The target is a Lactobacillus protein of the MazF toxin-antitoxin family, possibly a single domain of it, and the binder is a nanobody. The site spans several of the target's strands, with neighbouring loops and helices.

Target sequence: MKINDVYTAYVAWNNGGKNRPILILKEDADNVYFYRITTKYKNKSRAMKAIRYPIVDWQKVGLNRKSYVVIDRPYQVKISLAEFNYVGRLTVNDIEGLKNFITNYQNRQKSKSKQ

Starting nanobody: QVQLVESGGGPVEAGGSLRLSCAASGRTSRVSAMAWFRQAPGKEREFLSVLFLSDDYTSIADSVKGRFTMSRDPAKITVYLQMNGLKPEDTAVYYCAADRFGIAFEPDDPSEYNDWGQGTQVTVSS

Co-folded model of the target and the binder:
Amino acid sequence: MKINDVYTAYVAWNNGGKNRPILILKEDADNVYFYRITTKYKNKSRAMKAIRYPIVDWQKVGLNRKSYVVIDRPYQVKISLAEFNYVGRLTVNDIEGLKNFITNYQNRQKSKSKQ
Amino acid sequence: QVQLVESGGGPVEAGGSLRLSCAASGRTSRVSAMAWFRQAPGKEREFLSVLFLSDDYTSIADSVKGRFTMSRDPAKITVYLQMNGLKPEDTAVYYCAADRFGIAFEPDDPSEYNDWGQGTQVTVSS
Repeated sequence: MKINDVYTAYVAWNNGGKNRPILILKEDADNVYFYRITTKYKNKSRAMKAIRYPIVDWQKVGLNRKSYVVIDRPYQVKISLAEFNYVGRLTVNDIEGLKNFITNYQNRQKSKSKQ
Repeated sequence: QVQLVESGGGPVEAGGSLRLSCAASGRTSRVSAMAWFRQAPGKEREFLSVLFLSDDYTSIADSVKGRFTMSRDPAKITVYLQMNGLKPEDTAVYYCAADRFGIAFEPDDPSEYNDWGQGTQVTVSS
């Protein structure tokens, strides 16, 4: 798995599981590091909307609905605990858009912590 | 598979403080996140806070930011909700919830959580 790849991750437990899209940040021998991808936006609080980057080229990536990268923090999962299926790769437009979105968010957080 | 027991609720005057506890027991080895919700009479369950056990990352709802703080006991699977500056509109049943496997992608959605406590009543008088 390479940076800016989009996969689905499936984690099962005794009576169910969920298959969720993720944006790959890195992979090491034991873990996958990622941002979450979600379709949820409209009914979220202002604070939750502020961490949701709208993927512009979501159709080109291979997602079937308008989707958002959630930039609250990197998540990790052990490779052995999940099934990963490739979806696609962010376009150059979205790679740059996401970078700018993260920078703008971080700048706003610095201003809030001084208040 | 995971049992959650909330405690620390009760009556309190406006401006007061309470500390809620939620102790997890049973098959807790795969609990990855714990969250607090509340439900006022006639309303939907409202998300308050989530804590991820792997790195103690917390997120708190804007409606209670600055008044409520979530934390945990490092020695056991117990989380706390410190509630300060309580108001009559904070009157609700407070619920603890647990997510197994660390994939609560929508931490404010009750359907993301596998296990729930029975709730503890908080009543704030004016």

Every structure and outcome here is computed, with no binding measurement behind it. Numbering runs sequentially along each chain and follows no antibody scheme. Each round mutates the binder and compares it with the current lead, initially the starting nanobody.

Give a verdict on F101W, in CDR3: is predicted binding tighter, looser or the same?

Result: About the same. The binder's F101 packs against target V11 and W13. Tryptophan keeps W13 but loses V11, and the binder's N114 also stops packing on W13. The larger ring brings no evident benefit, so F101 stays.

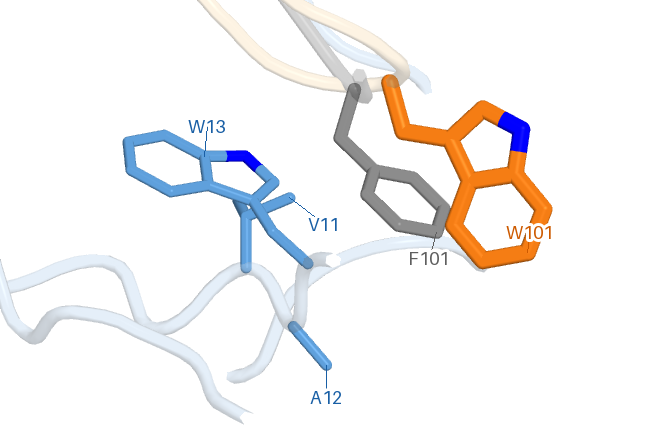
F101W beside target V11, A12 and W13, with the old side chain in gray, the new one in orange and target residues in blue. Each close-up shows one of several predicted models, with close polar atoms joined by dashes; the text counts only contacts that most of the models share.

Would D55T, in CDR2, tighten or loosen the modelled grip on the target?

Result: Loosen it. The binder's D55 lies against target R73 and forms a salt bridge with it. With threonine, the complex cannot be placed reliably. A neutral hydroxyl is probably a poor substitute for a carboxylate facing arginine, and D55 is kept.

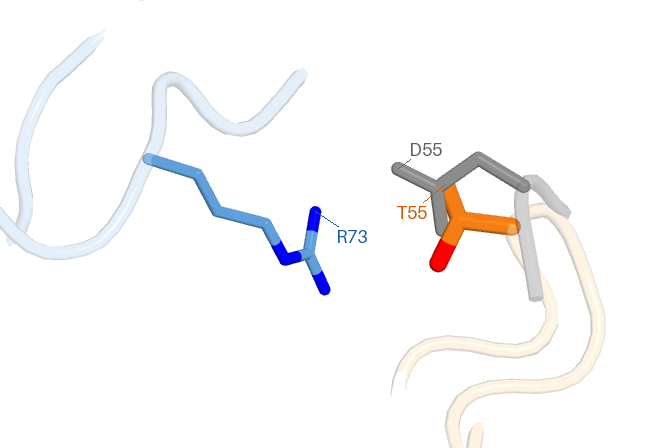
D55T shown with target R73.

Say we put E112D into CDR3. Gain, loss or no real change in predicted binding?

Result: Loss. The binder's E112 makes salt bridges with target K18 and R20, while the aspartate variant has no dependable binding arrangement. The charge is unchanged but the side chain is one carbon shorter, which suggests that reach matters here.

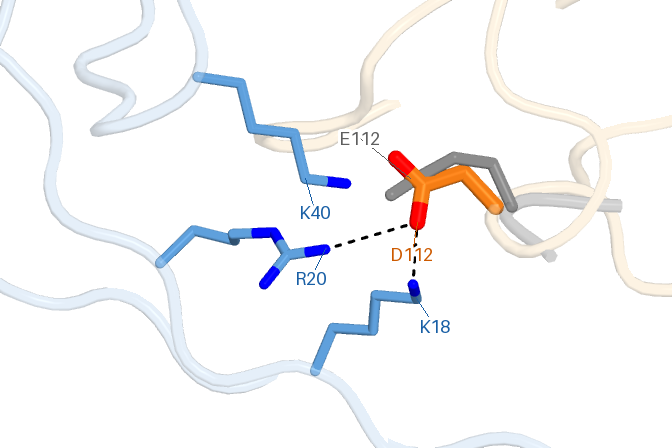
E112D with target K18, R20 and K40.

What is the computed verdict on E112Y: tighter, looser or the same?

Result: Looser. Tyrosine has ample length but no charge to pair with target K18 and R20, and the way this variant docks is uncertain. Together with E112D, this implies that the position needs both length and negative charge. Glutamate stays.

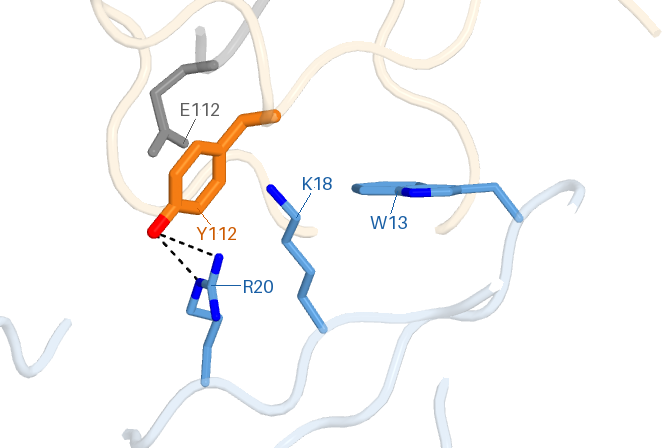
E112Y among target W13, K18 and R20.

Would D55Q be expected to strengthen or weaken the binder's hold?

Result: Weaken it. Glutamine can hydrogen bond, but it cannot reproduce aspartate's salt bridge with target R73, and no trustworthy complex emerges. Neutral replacements both short and long fall behind, pointing to charge as the likely requirement. The current lead is unchanged.

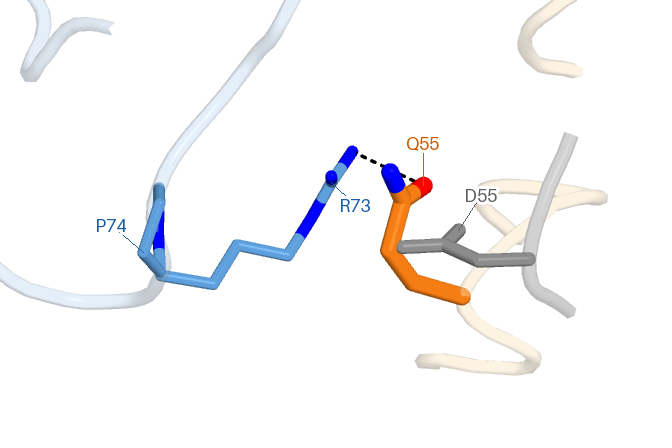
D55Q next to target R73 and P74.

Suppose CDR3 carries F105D. Does predicted binding gain, lose or hold steady?

Result: It loses. The binder's F105 packs against target R20, I22, F34 and R36, and its backbone hydrogen bonds to R36. The aspartate variant has no well-defined placement. Nearby arginines might seem to invite an acid, but their carbon stems, together with I22 and F34, probably form a surface better suited to a nonpolar ring. F105 remains.

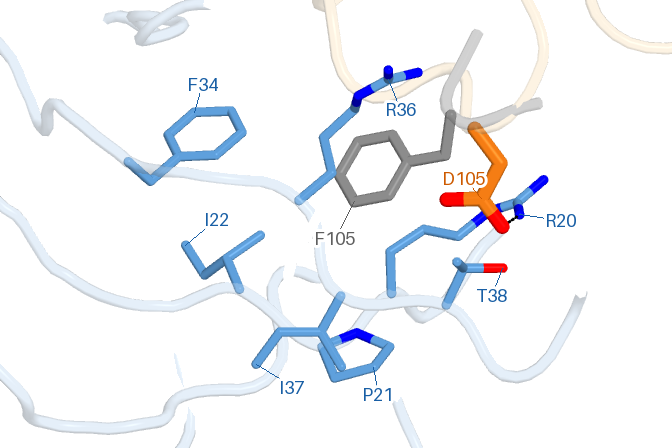
F105D with target R20, P21, I22, F34, R36, I37 and T38.

Give a verdict on E106R, in CDR3: tighter, looser or the same in the model?

Result: Looser. The binder's E106 hydrogen bonds to target T38, packs on K40 and forms salt bridges with K44 and R52. Arginine leaves the docking unresolved. Bringing positive charge to this basic patch presumably turns attraction into repulsion, and the mutation is dropped.

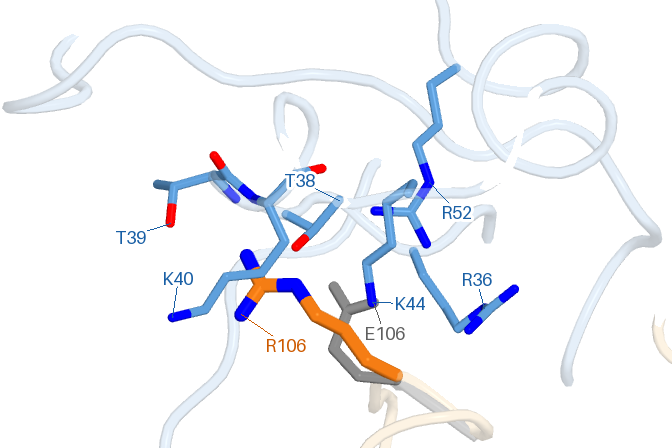
E106R, laid onto the earlier design's pose, with target R36, T38, T39, K40, K44 and R52.

Would I103M, in CDR3, tighten or loosen the predicted grip?

Result: Tighten it. The binder's isoleucine packs only on target V11. Methionine keeps that contact, extends to K18 and R20, and adds a backbone hydrogen bond to R20. The binder's E112 also gains a backbone hydrogen bond to K18. A flexible, unbranched side chain may lie along these residues more easily and let the loop settle closer. I103M joins the current lead.

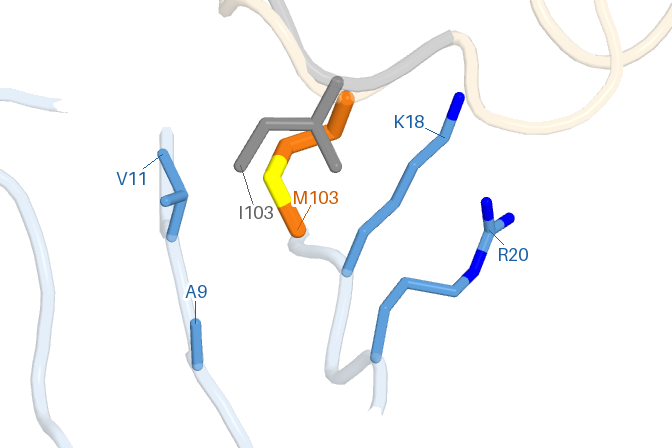
I103M near target A9, V11, K18 and R20.

Say we introduce D108N into CDR3. Gain, loss or no real change in computed binding?

Result: A large loss. In the current lead, D108 packs on target K44 and M48 and makes a salt bridge with K44. With asparagine, no convincing bound arrangement is found. The two side chains are nearly identical in size, so the missing charge is the likeliest cause. D108 is retained.

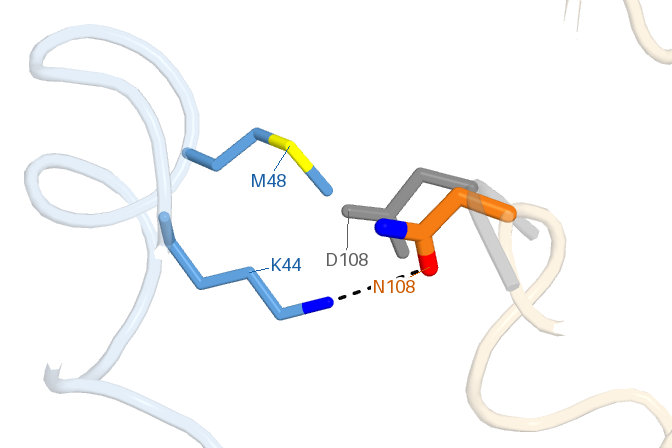
D108N beside target K44 and M48.

How does D109E, in CDR3, come out: tighter, looser or the same predicted binding?

Result: Tighter. The binder's D109 has no steady contact with the target, whereas glutamate forms salt bridges with target K40 and K44. The backbone of the binder's A104 also gains a hydrogen bond to target Y75. The extra carbon seems to bring the charge within reach of the lysines. The current lead now carries I103M+D109E.

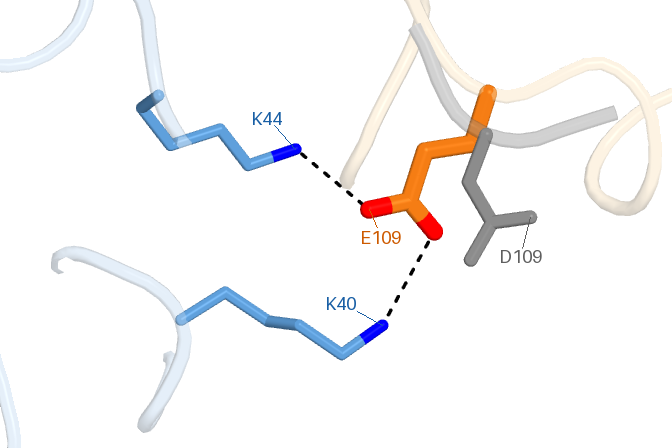
D109E with target K40 and K44.

Would F105V firm up or loosen the modelled interaction?

Result: Loosen it greatly. By now the binder's F105 packs on target Y75 as well as R20, I22, F34 and R36. Valine leaves the binder's placement in doubt. It is nonpolar, but probably too small to span this surface. Read alongside F105D, this argues for a broad hydrophobic side chain, and phenylalanine stays.

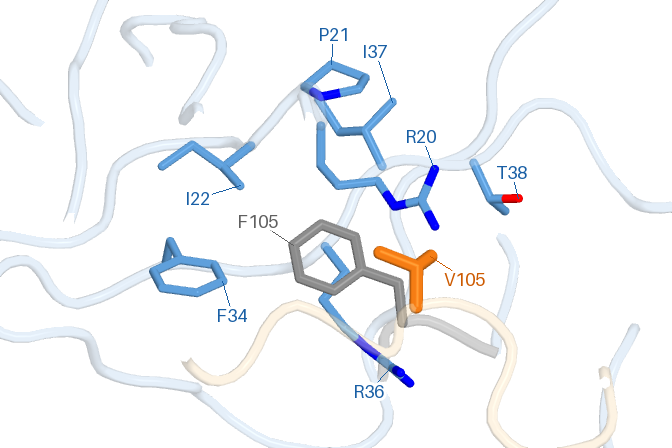
F105V amid target R20, P21, I22, F34, R36, I37 and T38.

Imagine P107L in CDR3. Is a gain, a loss or no real change in binding predicted?

Result: Gain. The binder's proline only grazes target R36 and Y75, and leucine brushes those residues and D72 just as lightly. These contacts do not explain the improvement. Removing proline's backbone constraint might help the loop, but that is conjecture. The current lead becomes I103M+P107L+D109E.

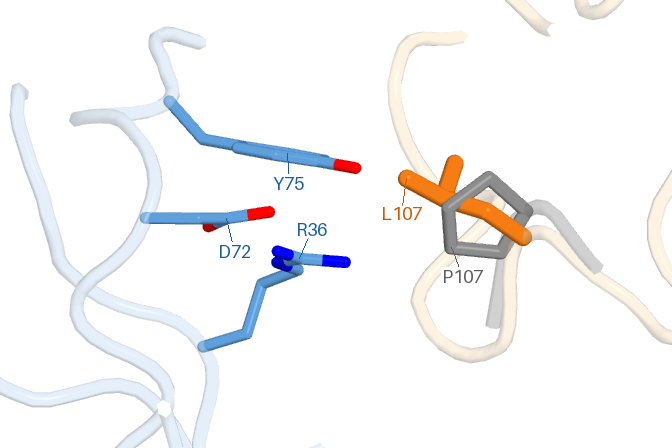
P107L near target R36, D72 and Y75.

Give a verdict on F101Y: is the expected binding tighter, looser or the same?

Result: Much the same. Tyrosine packs on target V11 and W13 as phenylalanine does, with no new contact from its hydroxyl. As F101W also suggests, this position appears to accept different aromatic rings. The current lead keeps F101.

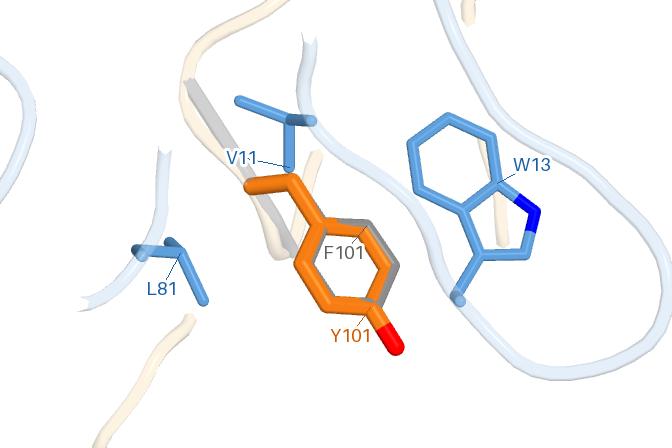
F101Y with target V11, W13 and L81.

Would N114D, in CDR3, tighten or loosen the computed grip?

Result: Loosen it. In the current lead, N114 makes only glancing contact with target W13. Aspartate gains a salt bridge with target K18, but the binder loses both the A104 backbone hydrogen bond and the F105 packing with target Y75. The new pairing may pull the loop out of position, costing more than it adds. N114 stays.

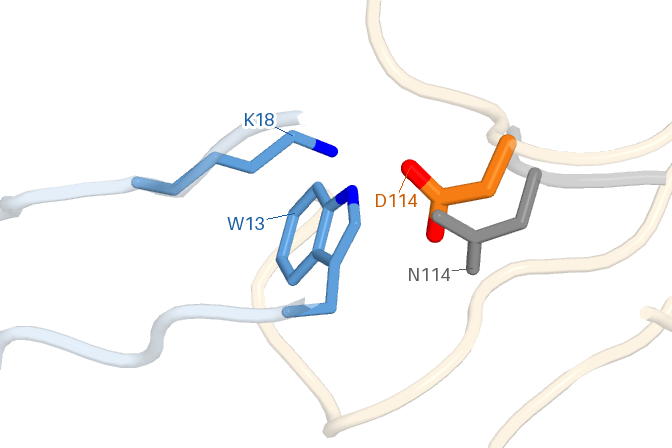
N114D beside target W13 and K18.

Say we make M103L. Gain, loss or no real change in predicted binding?

Result: A large loss. Leucine still packs on target V11 and K18, but loses methionine's packing and backbone hydrogen bond with R20. The binder's A104 and F105 also lose their contacts with target Y75. Both leucine and isoleucine are branched and shorter than methionine, so its reach and flexibility plausibly help seat the loop. M103 is kept.

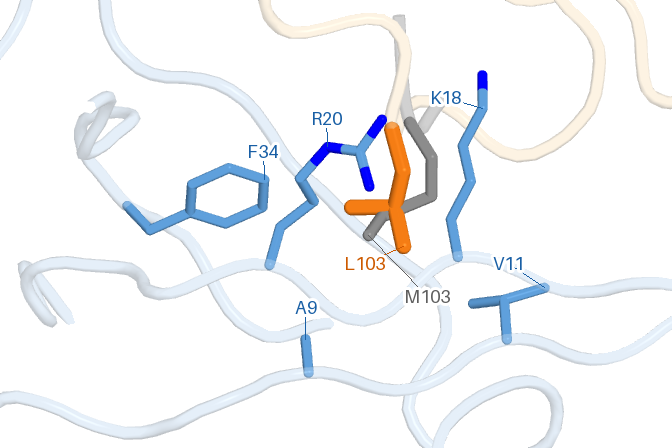
M103L among target A9, V11, K18, R20 and F34.

The best design overall is I103M+P107L+D109E. It is predicted to bind far better than the starting nanobody, though its modelled interface is only moderately certain.

Final nanobody: QVQLVESGGGPVEAGGSLRLSCAASGRTSRVSAMAWFRQAPGKEREFLSVLFLSDDYTSIADSVKGRFTMSRDPAKITVYLQMNGLKPEDTAVYYCAADRFGMAFELDEPSEYNDWGQGTQVTVSS

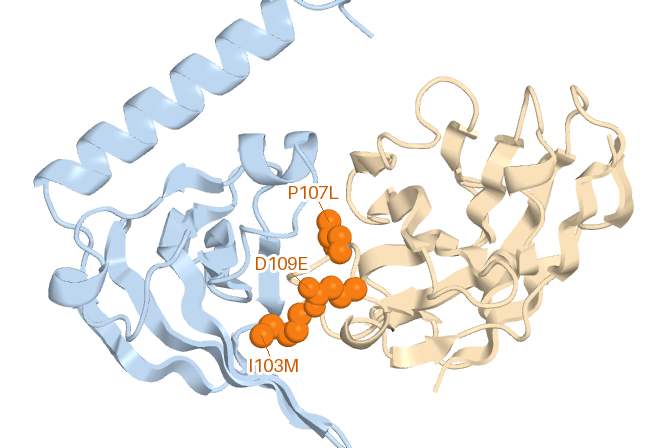
The whole final complex, with the target in pale blue, the binder in pale orange and side chains that differ from the start as orange spheres.

Against this target, the predictions favor a nonpolar CDR3 centre supported by well-placed acids. At the centre, they favor phenylalanine at binder position 105, against target R20, I22, F34, R36 and Y75, and methionine at 103, along V11, K18 and R20. Any of the aromatic rings tried serves at 101, by target W13, and leucine is preferred to proline at 107 for unclear reasons.

Around that centre, the predictions favor binder D55 facing target R73, E106 facing K44 and R52, D108 facing K44, and the longer glutamate at both 109, for K40 and K44, and 112, by K18 and R20. They count against neutralizing or reversing these charges, shortening the glutamates at 109 and 112, shrinking F105 or using a branched residue at 103. They also warn against adding an acid, as at 114, when its salt bridge comes at the expense of the loop's contacts with target Y75.